The starting design was an 89-residue helical minibinder for a calcineurin-like phosphoesterase domain-containing protein from Pogseptimavirus.

Target sequence: MRLTFNAKLDPNVTYWVTSDLHFGHKNILNFCPETRPQASVEEMDEHLINHWNSLVKENDVIFHLGDFSFYGAEKTKNIIDRLNGKIVWVRGNHDKSLDSVLQRSGDHMHEYVECRLDGTKLCLMHFPLAEWNQKHRGAIMLHGHQHGSGPGYPGRIADVGYDAWGSILTLRSVVAYIKADNPFTQEEPRDRG

Starting design: MREIDEIEALALRQFIEQGALPEDVAQFQAAIAEFRQGPNSRRQFREFIRYLRRNNDDARYAMGLIDIAAELLLLIREERDRDRRRRRR

Predicted starting complex, target first:
Amino acid sequence: MRLTFNAKLDPNVTYWVTSDLHFGHKNILNFCPETRPQASVEEMDEHLINHWNSLVKENDVIFHLGDFSFYGAEKTKNIIDRLNGKIVWVRGNHDKSLDSVLQRSGDHMHEYVECRLDGTKLCLMHFPLAEWNQKHRGAIMLHGHQHGSGPGYPGRIADVGYDAWGSILTLRSVVAYIKADNPFTQEEPRDRG
Amino acid sequence: MREIDEIEALALRQFIEQGALPEDVAQFQAAIAEFRQGPNSRRQFREFIRYLRRNNDDARYAMGLIDIAAELLLLIREERDRDRRRRRR
């Protein structure tokens, strides 16, 4: 689905976030064995679909922050057709076949998303950013790409990729966790990291 | 009575009301005990989530506990910060 820039998220909708599901990526089984323990890529793909559908409901919205599928466009479309919910797509660096699927369906691929959840500003991109809009005002940066193996960045920034957590997460839980880990004090309009 | 103890007691009641398994409650209590001692919440919370997902095939059940835990960690952090400010005054 297309999200309006800086949209206020609907408080009556459940929002989910994930990244880097890597459907069809055989080598990810070797790179991320703790979160990808399946014996084959086909078993991994089925597990990911079942995991997604056990959590995400038809009327829910999920942000996917890039690197969705390593399959061609037809199989990528078939996987998308099996998934519940409305998907807000953010582009990763391995999404060429997904781009084809979205162009044909008339759906939108975002390079970067800004929105608000219960008054909290969120900045969503595939790559971790060193600077983001309203960082010094407590805005939260959510990214993927690193599969939970990044160096750890100061401030309100988190890897929300599947491999960072072993799960798709609610956006509210991610925001609550980041605020618990990095509370912001509003004495000055600066990030206190 | 310490406010953090009351927050933790609320969390345990919510876990029990959700039908949490005793082993999962014990893991949460261990994570909270470490979180209360220092600033290392990022690692403890991530380890708790990964534990729940590794040991529970029911993703819905695990996500229910994750949601409770995330909210209560935030409440504990906010109370700890208020307590530090009171001690400085």

The binder rested on its third and fourth helices. Helix 3 laid F45, R46 and I49 against target W165, while R42 and R50 formed salt bridges with target D181 and E34. On helix 4, M63 sat among target W16, L55, L169 and T170, and D67 hydrogen-bonded to target T170 and S173.

All structures and outcomes here are computational predictions, untested by experiment. Each candidate was built on, and compared with, the best design so far, called the parent.

## Candidate 1

F45M + L74K + R77E caused a large predicted loss, and no reliable pose emerged. In the parent, F45 had lain against target W165 and Y177, while L74 and R77 flanked target A180. Losing the aromatic ring or changing the charges on helix 4 may have disrupted this packing.

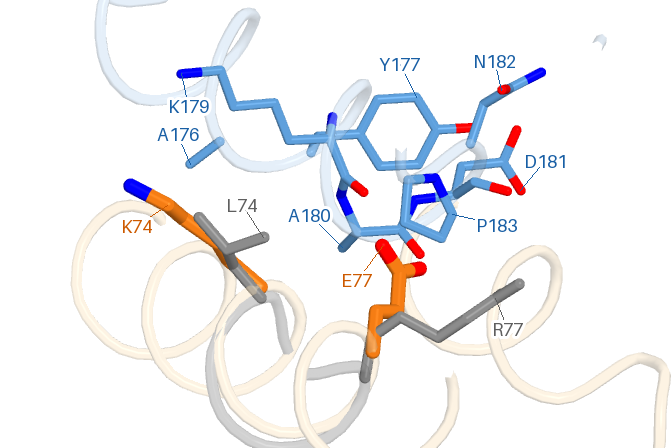
L74K and R77E near target A176, K179, A180 and P183, overlaid on the parent's pose, with old side chains gray, new ones orange and target residues blue. The close-ups each come from a single predicted structure, whose polar contacts are dashed; the text counts only contacts that most of the models share.

## Candidate 2

With I49V, predicted affinity increased. The shorter side chain on helix 3 still met target W165, although both it and binder I66 lost contact with target L169. Binder R46 gained a hydrogen bond to the backbone of target G148, so the smaller residue may have let the helix settle more favorably. This became the parent.

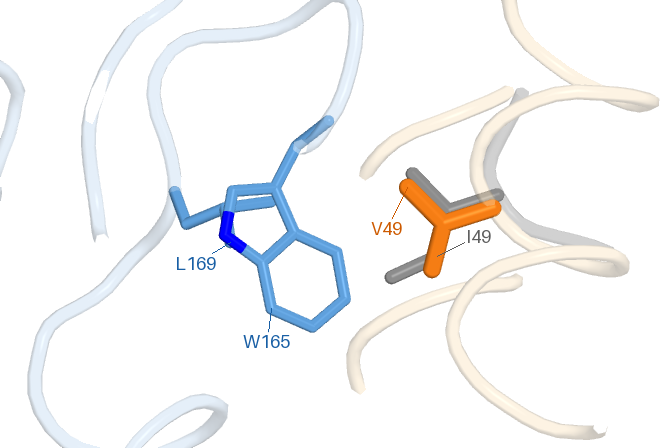
I49V beside target W165 and L169.

## Candidate 3

L12V + N40S + R42H scored above the parent and was carried forward. V12 lay away from the interface, but the backbones of loop residue S40 and neighboring S41 gained hydrogen bonds to target D181. H42 exchanged arginine's salt bridge with D181 for a hydrogen bond, kept a bond to the target's I157 backbone and added packing against A158 and I178. No replacement could be credited individually.

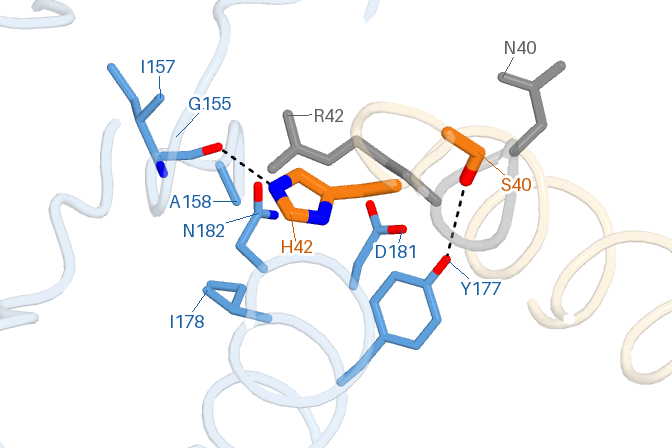
R42H and N40S near target I157, A158, Y177, I178 and D181.

## Candidate 4

Predicted affinity fell sharply with S40H + R46M + R60M + I66E, which left the binder's placement uncertain. S40 had bonded to target D181, R46 had covered target A164 and W165, and R60 had bonded to the target backbone at S54 and L55. Besides disturbing these, the candidate probably put a charge near hydrophobic target L169.

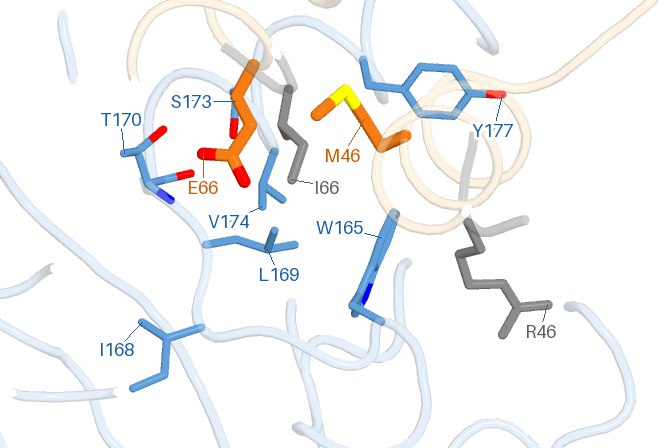
R46M and I66E overlaid on the parent's pose, near target W165, L169 and S173.

## Candidate 5

F45L + M63I + E71F + L73R was predicted to destabilize the complex severely, and yielded no dependable pose. F45 and L73 had both touched target Y177, whereas E71 had been peripheral. Branched isoleucine may also have fitted poorly where flexible M63 had reached target W16, L55 and L169.

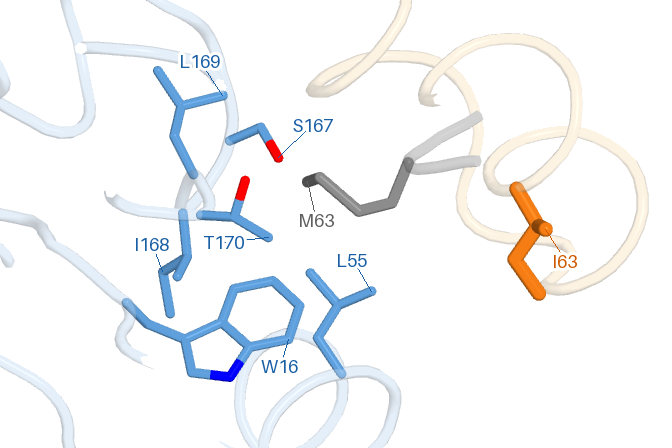
M63I overlaid on the parent's pose, among target W16, L55, L169 and T170.

## Candidate 6

S41A + M63Q + D67Q scored below the parent. A41 added packing against target A180 and D181, and Q67 kept the hydrogen bond to target T170. Q63, however, lost target L169, suggesting that a polar amide suited this largely hydrophobic patch less well than methionine.

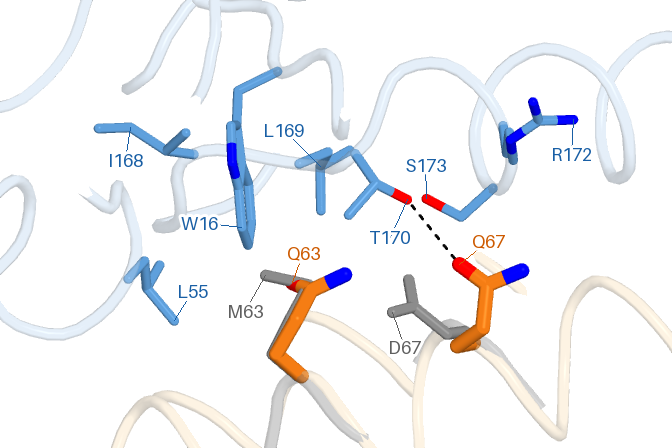
M63Q and D67Q near target W16, L55, L169, T170 and S173.

## Candidate 7

A large predicted loss followed R50L + D67N + E71H + L74M, with no trustworthy pose. Leucine could not reproduce R50's salt bridge to target E34 or its hydrogen bond to the target's D163 backbone. That was a plausible cost, though inseparable from the changes on helix 4.

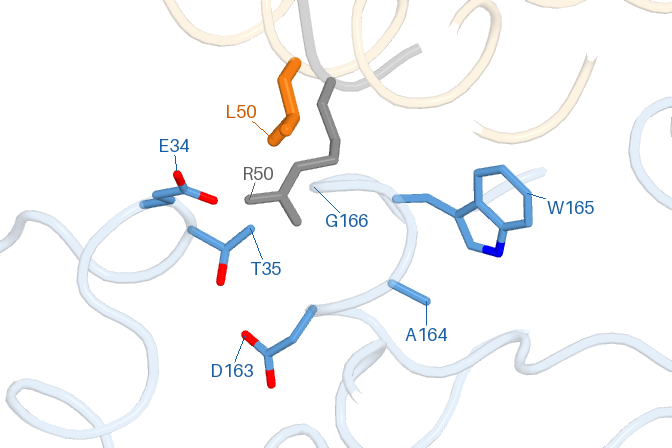
R50L near target E34, D163 and W165.

## Candidate 8

Predicted affinity decreased with H42Y + M63Q + D67Q + R77A. Y42 lay against target W165 and Y177, giving up histidine's contacts with I157, A158 and I178. Q63 again lost target L169, as well as T170, and A77 was too short to retain the bond to target A180 or the contact with P183.

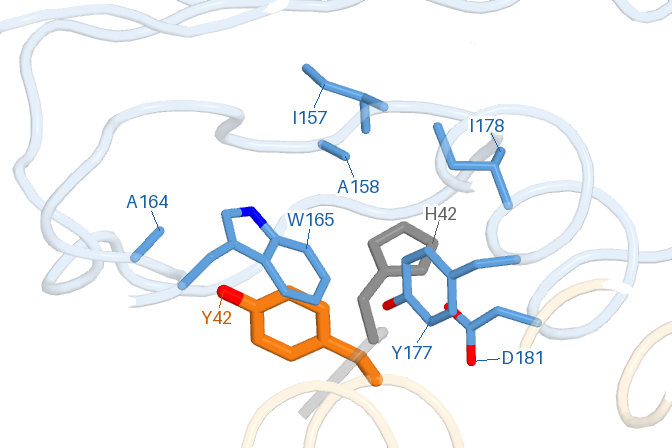
H42Y near target I157, A158, W165, Y177 and D181.

## Candidate 9

D67Q alone made predicted affinity fall steeply. Aspartate had hydrogen-bonded to target T170, whereas the longer, neutral glutamine only grazed T170 and S173. The pose shifted, and distant binder S40 and H42 lost bonds to target D181 and I157. A short side chain here therefore seemed to help position the whole binder. The contacts did not explain why candidates 6 and 8, which also carried Q67, suffered less.

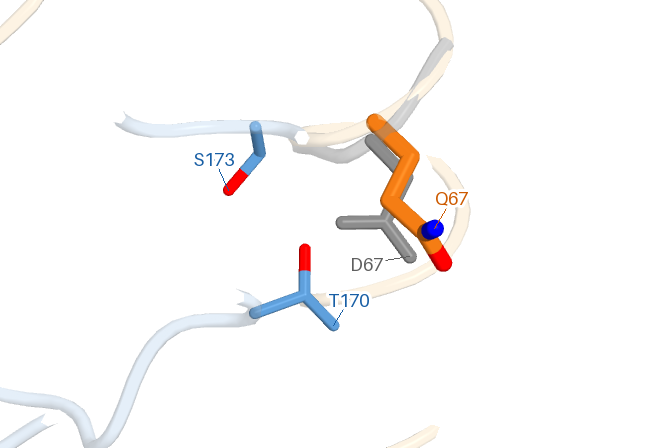
D67Q beside target T170 and S173.

## Candidate 10

R46M + R60H + R85N scored far below the parent. M46 preserved packing on target A164 and W165, and position 85 had had little contact to lose. H60, however, dropped arginine's bonds to the target backbone at S54 and L55, perhaps for lack of reach. Binder H42 also lost its hold on target I157 and A158.

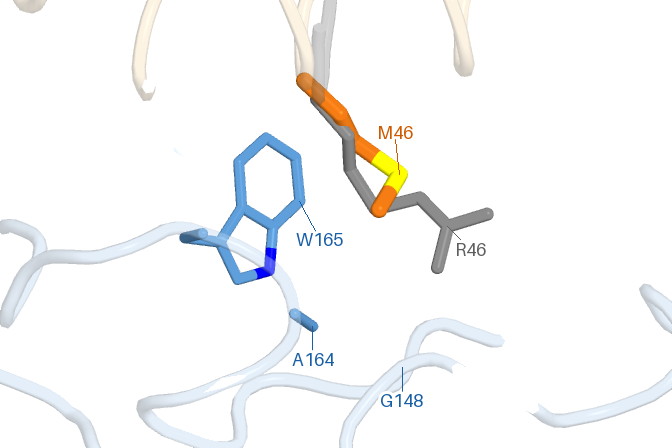
R46M near target G148, A164 and W165.

## Candidate 11

F35H + H42I + M63F brought a large predicted loss and no credible pose. F35, on helix 2, had touched target A180. Isoleucine lacked H42's side-chain hydrogen bonding, and a rigid phenylalanine at 63 may have crowded target W16 and L55.

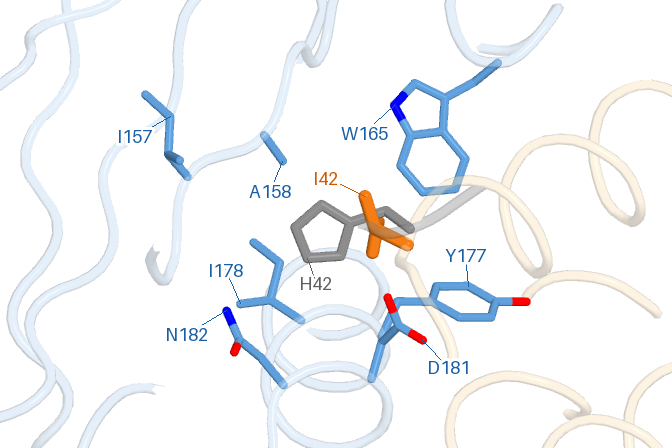
H42I near target I157, A158, Y177 and D181.

## Candidate 12

Predicted affinity decreased greatly with H42L + F45L + V49I + R53A. L42 kept only its backbone bond to target D181, L45 lost target W165, and A53 could not hydrogen-bond to target H51 or S167. The restored I49 added contact with target Y177, apparently too little to offset the thinning along helix 3.

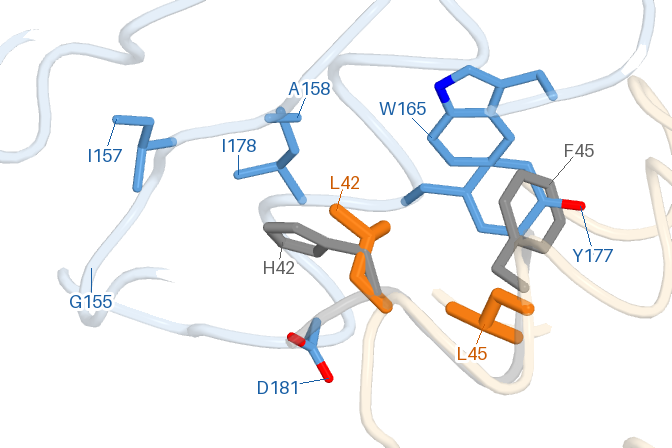
H42L and F45L near target I157, W165, Y177 and D181.

## Candidate 13

S40N + R46F + M63L + R77M was predicted to destabilize the complex strongly. N40 lost the bond to target D181, F46 left target A164, and M77 lost the bond to target A180. L63 retained target W16 and L55 but missed L169 and T170, suggesting that hydrophobicity without methionine's reach was insufficient.

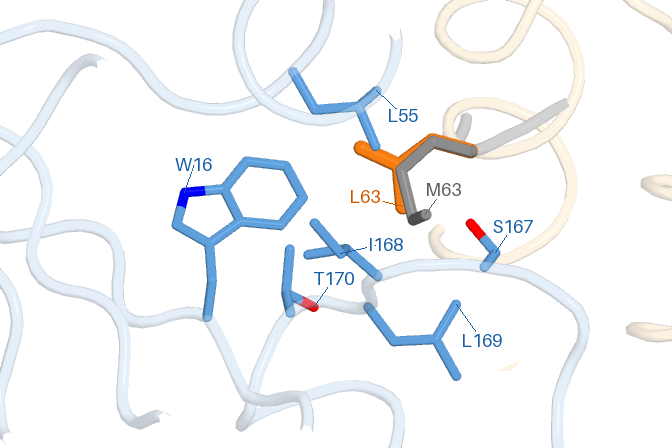
M63L among target W16, L55, L169 and T170.

## Candidate 14

P39G + S41A + H42R + D81L gave a predicted gain and became the parent. The returning R42 restored the salt bridge to target D181 and bonded to the target backbone at G155 and I157. A41 packed against target A180 and D181, while L81 only brushed target P183 and P189. G39 had no lasting target contact but may have relaxed the loop before helix 3. Their separate contributions remained unresolved.

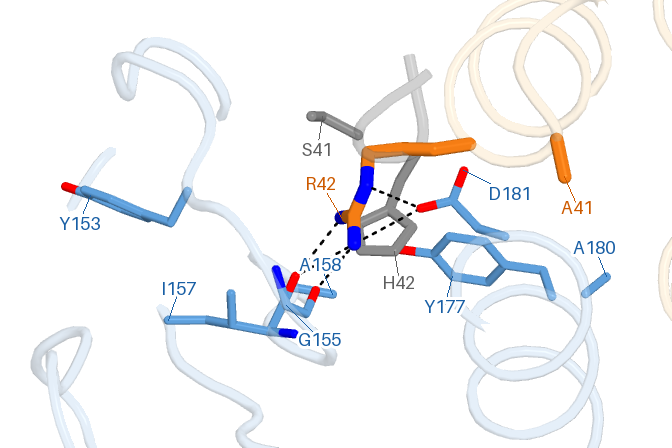
H42R and S41A near target G155, I157, Y177, A180 and D181.

## Candidate 15

With R46E + R53N + D67N, predicted affinity fell. E46 still touched target W165 but lost arginine's backbone bonds to target G148 and A164. N53 gave up target H51 while bonding to S167 and the W165 backbone. N67 kept its bonds to target T170 and S173, so the visible cost lay mainly on helix 3.

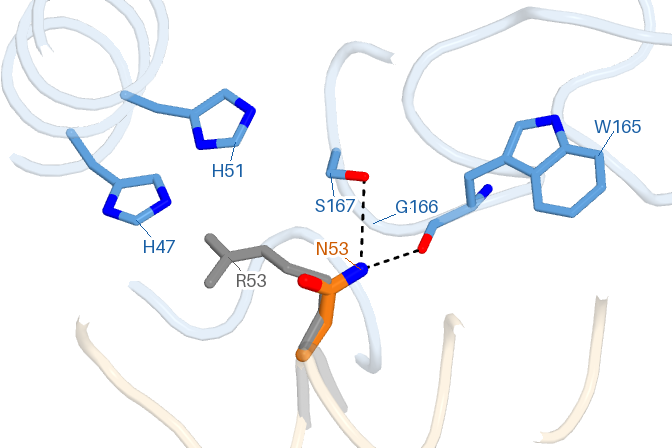
R53N near target H51, W165, G166 and S167.

## The resulting design and the target's preferences

Candidate 14 was the best overall, with a confidently modelled interface and a large predicted gain over the start. It carried L12V + P39G + N40S + S41A + I49V + D81L.

Final design: MREIDEIEALAVRQFIEQGALPEDVAQFQAAIAEFRQGGSARRQFREFVRYLRRNNDDARYAMGLIDIAAELLLLIREERLRDRRRRRR

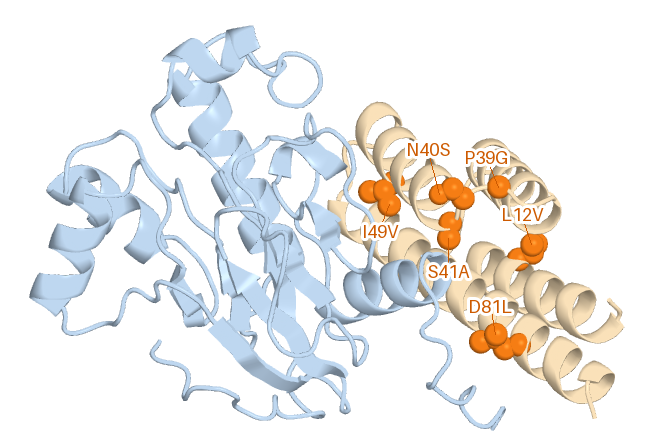
The final complex, with the target pale blue, the binder pale orange and side chains that differ from the start as orange spheres.

The predictions favored a hydrophobic center on the binder: aromatic F45 against target W165 and Y177, a compact valine at 49, and flexible M63 reaching target W16, L55 and L169. Around it they favored hydrogen bonding, with short, acidic D67 at target T170 and S173, arginine or histidine at 42 beside target D181 and I157, and small residues at 40 and 41.

Binder arginines at 46, 50, 53, 60 and 77 supplied reach for packing and bonds to the target backbone, with R50 also pairing with target E34. In the final model, binder E71, E78, E79 and R85 added salt bridges to target R190, R192 and E188, whose value was not tested separately.

The predictions argued against glutamine at 67, tyrosine or aliphatic residues at 42, and replacing F45, M63 or those arginines. Only I49V and D67Q were tried alone, so the other preferences rest on combined replacements.